Designing a minibinder against dephospho-CoA kinase

The target is dephospho-CoA kinase from the Terrabacteria group: MTKTRGRRALALVGMPGAGKSVCAKHLESLGFFQFRFGGIVVREVLGRSWPLTPENERIVREELRAKDGMAAIAKQAIPVLREALEEHPNIVIDGLYSWSEYKLLRKELDAELIVVAVISERRVRYDRLARRKERPLSEDEAESRDYAEIEKLEKGGPIAIADFVLVNNGKRKKLIKKLDRLIEKLDFEPK

The starting binder has 65 residues: NFLDILIRILFFMSSDDQYKVLRMAIPILKSKRKGSNSPEYRKEAQFAIKNLEGYLKLLDREEED

Structure prediction before any mutation:
């Protein structure tokens, strides 16, 4: 039996401060279209005529999930993702957090979903979060965010089941080299 | 609404292009707000500016994570 090649999407997962954004930006430079789950939340906040703030983003996420379950944002994202897969040979998905969202995408997205975990040591991540310009986090805040993301957002599952792992404890250049080797290994379709 | 349309367009741009558009659009809106005598226009422009600034801050958080 010969498998028919389908569309493929690369999902970046990881705890805050691990370096997912570095990977996503690099993939864009290689011609990947980046889909951000956060855009679904932004659309809802603005549709309510609310200021776009972290607190309003949190309220919207919680309300959507209370109404439609832990995969609510993914449910709204699927039509957009299907359209993107028709128009772009290479897609990177950012902001896929929950186990429920992962399972829904596996079931409903007519594409191979390749999960890449970007992993950094906790102290490295916390140092990065403490140094970021927009809303730097104390050690206690970073830990509280980690616990909330694991307990409330089901974030551990996609990371634990990742198809590939990129370790990022050092320089940006080293992470990019690892990502380039992974992309070559996966033989993503040329533009 | 115009703000909704603009944000939807930004959503489909690369990260670098989003920064370019936001850094260009925000000062223009601030200038037009300052030059307007319409209280209604000034209020609407202020809301748009605040949301575009919020989106820029969201991008900054994502770039530093």
């Amino acid at each position: 039996m010969t498998k028919t090649r389908g569309r493929r999407a690369l999902a970046l997962v990881g705890m805050p401060g691990a370096g997912k954004s570095v990977c996503a930006k690099h993939l864009e430079s290689l011609g990947f279209f980046q889909f951000r789950f956060g855009g679904i939340v932004v659309r809802e906040v603005l549709g309510r005529s609310w200021p776009l703030t972290p607190e309003n983003e949190r309220i919207v996420r919680e309300e959507l999930r209370a109404k439609d379950g832990m995969a609510a944002i993914a449910k709204q994202a699927i039509p957009v993702l299907r359209e993107a897969l028709e128009e772009h040979p290479n897609i990177v998905i950012d902001g896929l957090y929950s186990w429920s969202e992962y399972k829904l995408l596996r079931k409903e997205l007519d594409a191979e979903l390749i999960v890449v975990a970007v992993i950094s040591e906790r102290r490295v991540r916390y140092d990065r979060l403490a140094r970021r310009k927009e809303r730097p986090l104390s050690e206690d805040e970073a830990e509280s965010r980690d616990y909330a993301e694991i307990e409330k957002l089901e974030k551990g599952g996609p990371i634990a089941i990742a198809d590939f792992v990129l370790v990022n404890n050092g320089k940006r250049k080293k992470l990019i080299k690892k990502l380039d080797r992974l992309i070559e290994k996966l033989d993503f379709e040329p533009k | 609404n115009f703000l909704d349309i603009l944000i939807r367009i930004l959503f489909f741009m690369s990260s670098d292009d989003q920064y370019k558009v936001l850094r260009m659009a925000i000062p223009i809106l601030k200038s037009k707000r300052k030059g307007s005598n319409s209280p209604e226009y000034r209020k609407e422009a202020q809301f748009a500016i605040k949301n575009l600034e919020g989106y820029l801050k969201l991008l900054d958080r994502e770039e530093e994570d």

The site includes a target helix carrying Gly38, Gly39, Val42, Arg43 and Leu46, a strand running from Phe33 to Arg36, and charged neighbors such as Lys25, Glu28, Glu57, Arg132 and Arg145. All structures and binding effects here are computed, not measured. Each variant is compared with the working design, the best one so far, and mutations are always in the binder.

1. Leu58, in helix 3, grazes target Val42 and Glu57, while the terminal Asp65 bonds to target Gly19 and Arg145. Do Leu58 to Pro and Asp65 to Gly together weaken binding? Yes, greatly, by prediction. No reliable bound structure emerges. Proline may disrupt the helix and glycine gives up a salt bridge, but their effects cannot be separated.

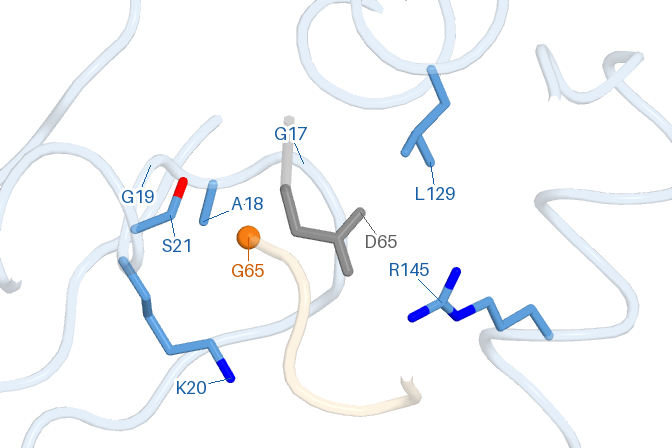
Asp65 to Gly near target Gly19 and Arg145, with the old side chain gray, the new residue orange and the target blue. Here and below, any dashes link polar atoms that lie close in one sampled model; the text follows the consensus of the predictions, so the two can differ.

2. Imagine changing Asn51 to Lys and Glu62 to Arg. The asparagine touches target Leu46 and Pro51 and hydrogen-bonds to the Leu52 backbone; the glutamate pairs with target Arg36. How would affinity compare? It is predicted to be far lower. The model cannot place this binder convincingly. Repulsion from Arg36 is plausible, though either mutation could be responsible.

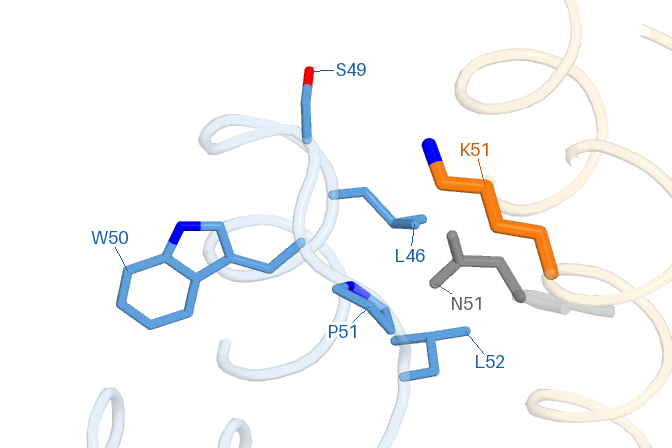
Asn51 to Lys beside target Leu46, Pro51 and Leu52.

3. What would you expect from Asp60 to Met, where the aspartate only brushes target Glu134? Expect roughly unchanged binding. Methionine rests against Glu134 and binder Glu63 gains a salt bridge to target Lys25, without apparent benefit. Asp60 stays.

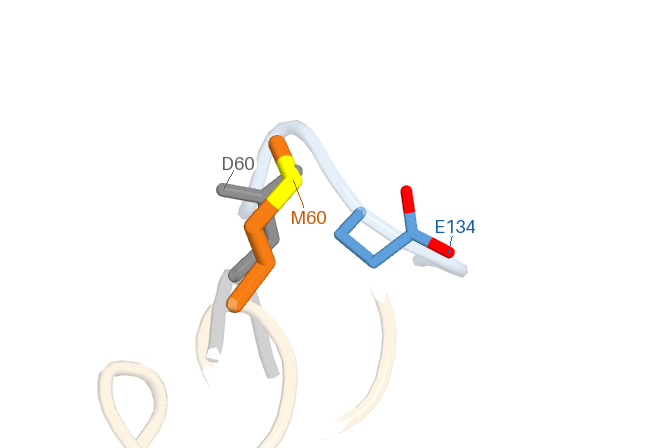
Asp60 to Met beside target Glu134.

4. Is Leu58 to Trp likely to gain or lose affinity, given leucine's light contact with target Val42 and Glu57? A large gain is predicted. Tryptophan lies against target Arg36, Gly38, Gly39 and Val42. Glycines leave a helix backbone exposed, and the broad ring probably covers surface that leucine cannot. Although binder Glu62 loses its salt bridge to Arg36, this becomes the working design.

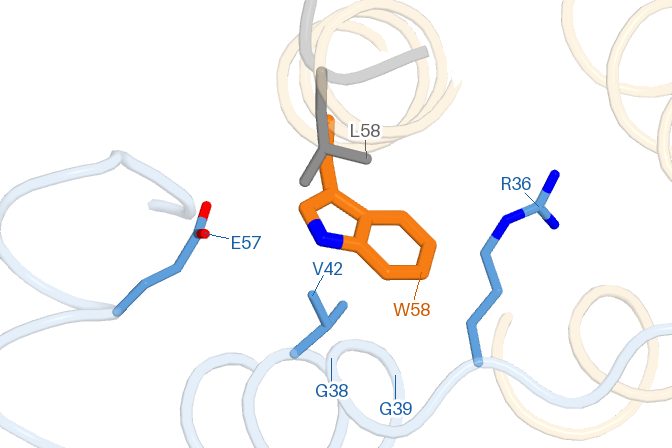
Leu58 to Trp among target Arg36, Gly38, Gly39 and Val42.

5. Asp4, in helix 1, just reaches target Gly47. Does Asp4 to Glu weaken binding? No, computed binding looks unaffected. The longer side chain settles against Gly47, while binder Phe11 and Phe12 lose contact with target Val80 and Glu83, respectively. The mutation is not kept.

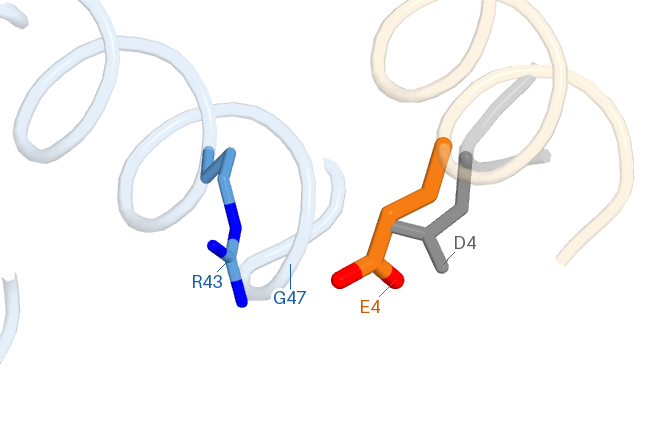
Asp4 to Glu near target Arg43 and Gly47.

6. Suppose the only difference is Glu64 to Asn, replacing an acid that pairs with target Arg132 and Arg135 but also lies against Glu134. How would affinity compare? The prediction is about the same. Asparagine's backbone hydrogen-bonds to Arg132, and losing attraction and repulsion together may roughly balance. Glu64 remains.

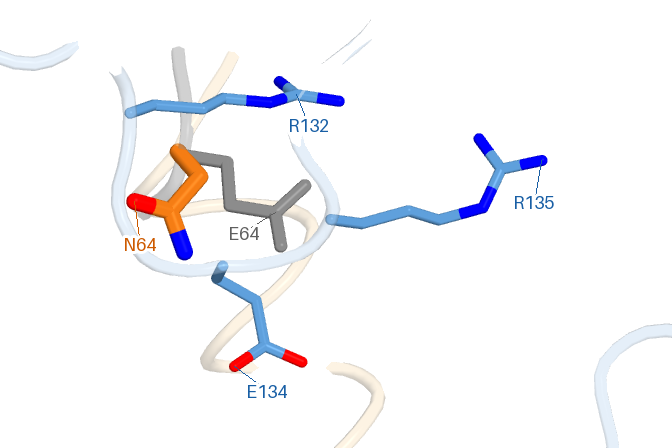
Glu64 to Asn beside target Arg132, Glu134 and Arg135.

7. What should happen with Ser14 to Pro, at a loop position that skims target Glu28? Expect little change in binding. Proline skims Glu28 too, and the loop presumably accommodates its rigid backbone. The working design keeps serine.

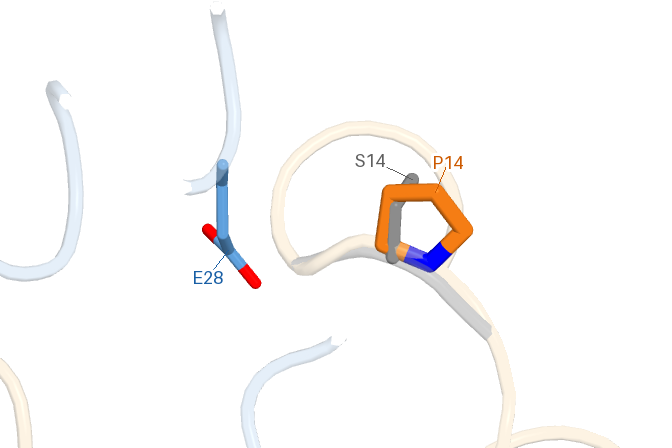
Ser14 to Pro near target Glu28.

8. Would Trp58 to Asp gain or lose affinity, replacing the ring that covers target Arg36, Gly38, Gly39 and Val42? It is predicted to lose a great deal. No dependable complex is found. Even with Arg36 nearby, a small acid seems a poor substitute for a broad, mostly nonpolar surface.

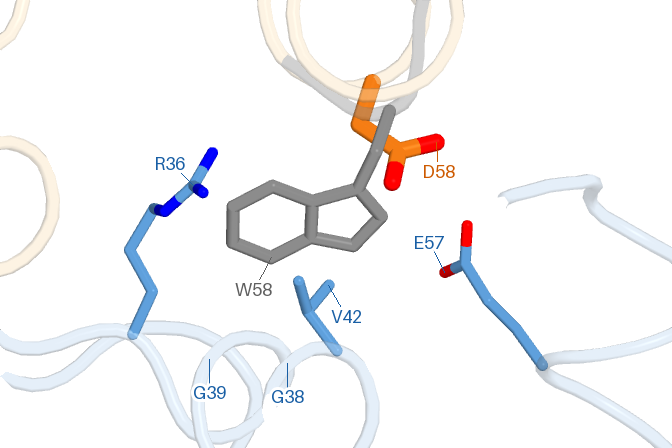
Trp58 to Asp among target Arg36, Gly38, Gly39 and Val42.

9. Return to Glu64 and its salt bridges with target Arg132 and Arg135. Does Glu64 to Tyr weaken binding? Yes, the model says it does. Tyrosine leans on Arg132 and makes a backbone hydrogen bond to it. Asparagine gave up the same charge harmlessly, so the ring's bulk may be the difficulty.

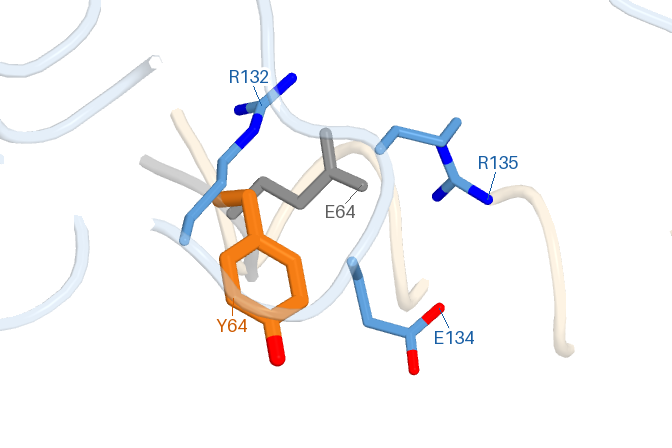
Glu64 to Tyr beside target Arg132, Glu134 and Arg135.

10. Picture Asp65 to Glu, where the aspartate now only grazes target Gly19, Lys20 and Ser21. How would affinity compare? It is computed to be similar. Glutamate forms a backbone hydrogen bond with Ser21 and a salt bridge with target Arg145, perhaps worth little at a mobile chain end. Asp65 stays.

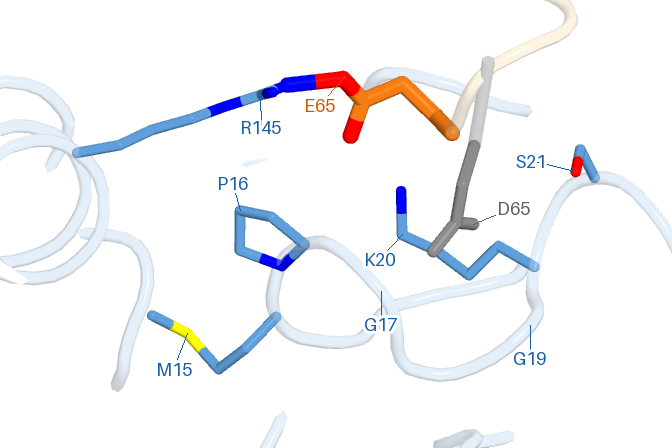
Asp65 to Glu near target Gly19, Ser21 and Arg145.

11. What would you expect from Leu59 to Gln, when the leucine hardly meets target Arg36? Expect much weaker binding. Glutamine's contact is just as faint, and binder Glu64 loses its salt bridge to target Arg135. The contacts scarcely explain so large a drop; leucine may support the binder's own fold.

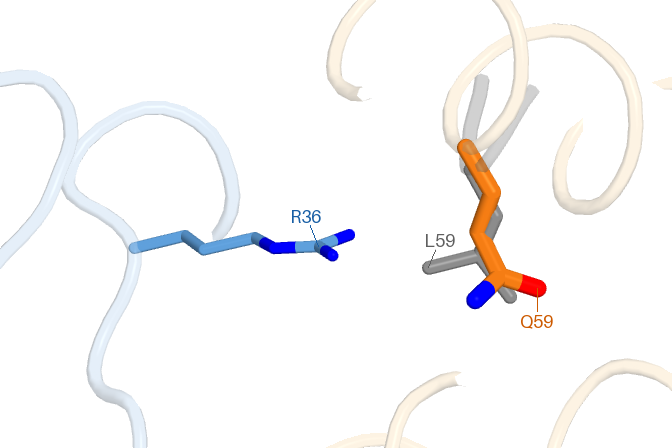
Leu59 to Gln near target Arg36.

12. Glu63 pairs with target Arg36, and its backbone hydrogen-bonds to target Ser21. Is Glu63 to Asp likely to gain or lose affinity? Neither, by prediction. Aspartate drops the Ser21 bond but keeps the salt bridge, suggesting that charge matters more than length. Glu63 is retained.

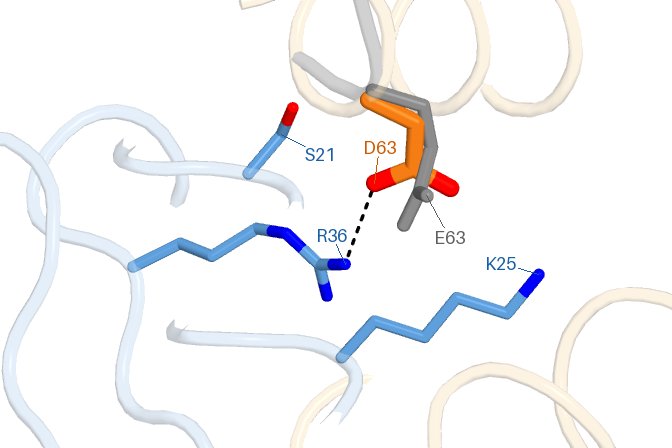
Glu63 to Asp near target Ser21, Lys25 and Arg36.

13. Arg8 sits near the like-charged target Arg43, and Ile9 has no lasting target contact. Do Arg8 to Tyr and Ile9 to Ala weaken binding? Yes, modelled binding falls. Tyrosine hydrogen-bonds to target Glu83, which binder Phe12 stops touching, and alanine makes no steady contact. Trimming Ile9 might loosen the binder's core, but neither mutation is tested alone.

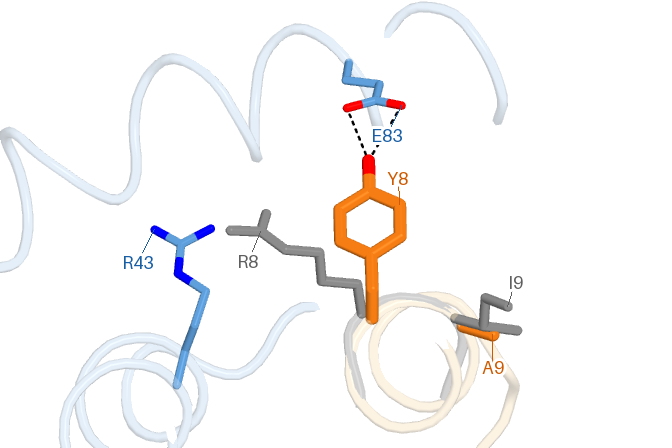
Arg8 to Tyr and Ile9 to Ala, with target Arg43 and Glu83.

14. Consider Ser15 to Thr with Tyr55 to Gln. The serine hydrogen-bonds to target Glu28 and Arg36, and the tyrosine rests on target Val42 and Leu52. How would affinity compare? It is predicted to be higher. Threonine preserves serine's bonds, while glutamine only brushes target Leu46 and Leu52. Binder Leu3 and Leu6 now meet Leu46, and binder Ile7 moves from there to target Arg43. Helix 1 may be seated better, though neither mutation can be credited alone. Both enter the working design.

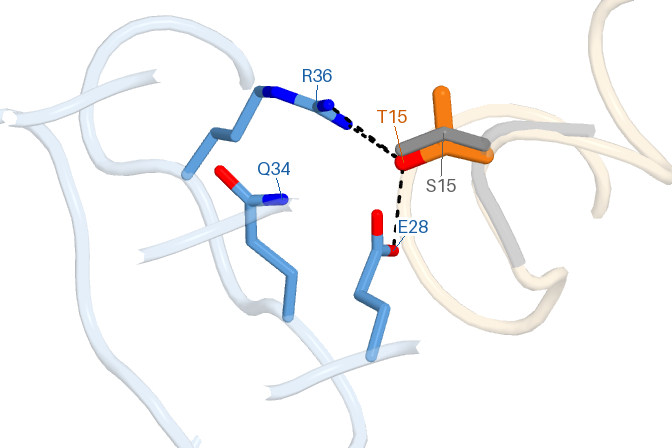
Ser15 to Thr beside target Glu28, Gln34 and Arg36.

15. Arg61 touches target Pro54 and pairs with Glu57; Glu63 bonds to target Ser21, Lys25 and Arg36. What would you expect from Arg61 to Gln with Glu63 to Tyr? Expect far weaker binding. Glutamine merely grazes Pro54, and tyrosine grazes Ser21 and target Gln34. The lost salt bridges are a likely cause, though each position's share is unknown.

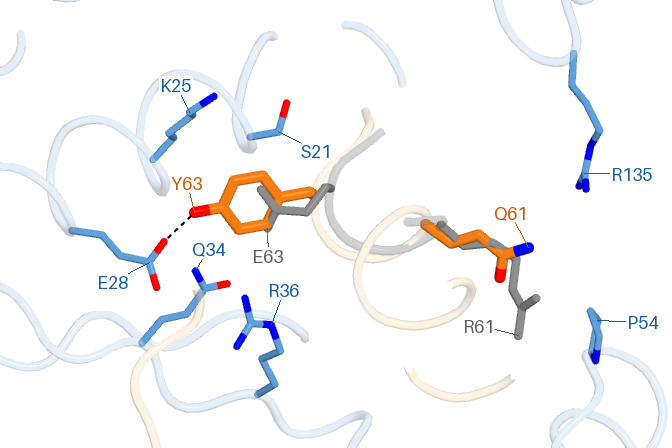
Arg61 to Gln and Glu63 to Tyr, with target Lys25, Arg36 and Pro54.

16. Phe11 nestles among target Phe35, Gly39, Ile40, Arg43 and Val80. Would Phe11 to Met gain or lose affinity? A loss is predicted. Methionine holds only Gly39, and binder Leu10 leaves target Gly39 and Val42. A flexible chain probably fills this hollow less well than a ring.

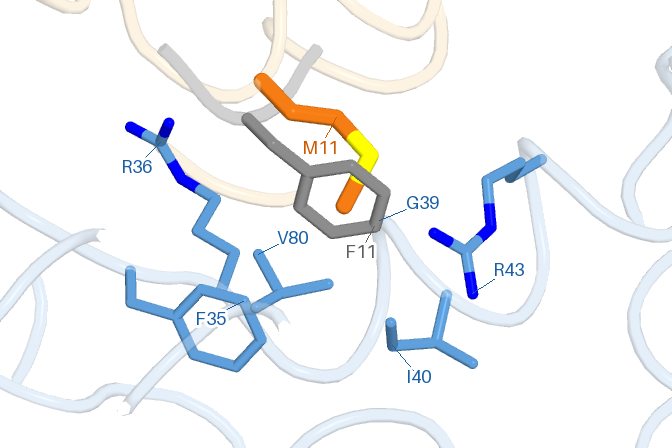
Phe11 to Met among target Phe35, Gly39, Ile40, Arg43 and Val80.

The best design is variant 14, which carries Ser15 to Thr, Tyr55 to Gln and Leu58 to Trp and is predicted to bind far better than the start: NFLDILIRILFFMSTDDQYKVLRMAIPILKSKRKGSNSPEYRKEAQFAIKNLEGQLKWLDREEED

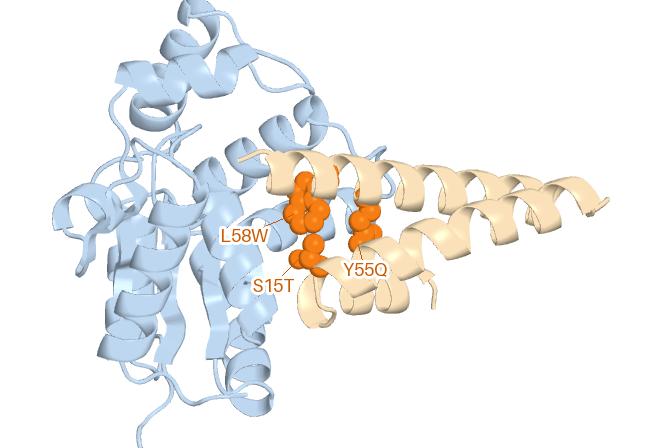
The final complex, with the target pale blue, the binder pale orange and the changed side chains as orange spheres.

What does this target want? The predictions favor aromatic side chains on either side of its Gly39: tryptophan at binder position 58 and phenylalanine at 11. Binder Leu3, Leu6, Ile7 and Leu10 extend the nonpolar contact along that target helix, and binder Phe12 reaches target Val80.

Around this center, they favor a small hydroxyl residue at binder position 15 for target Glu28 and Arg36, with Thr15 and Gln55 supported only as a pair. They also favor keeping binder Arg61 opposite target Glu57, an acid at 63 opposite target Arg36, and leucine at 59. Binder positions 4, 14, 60 and 65 tolerate the single changes tried. The predictions argue against aspartate at 58, methionine at 11, glutamine at 59 and tyrosine at 64, and against the pairs Pro58 with Gly65, Lys51 with Arg62, Tyr8 with Ala9, and Gln61 with Tyr63.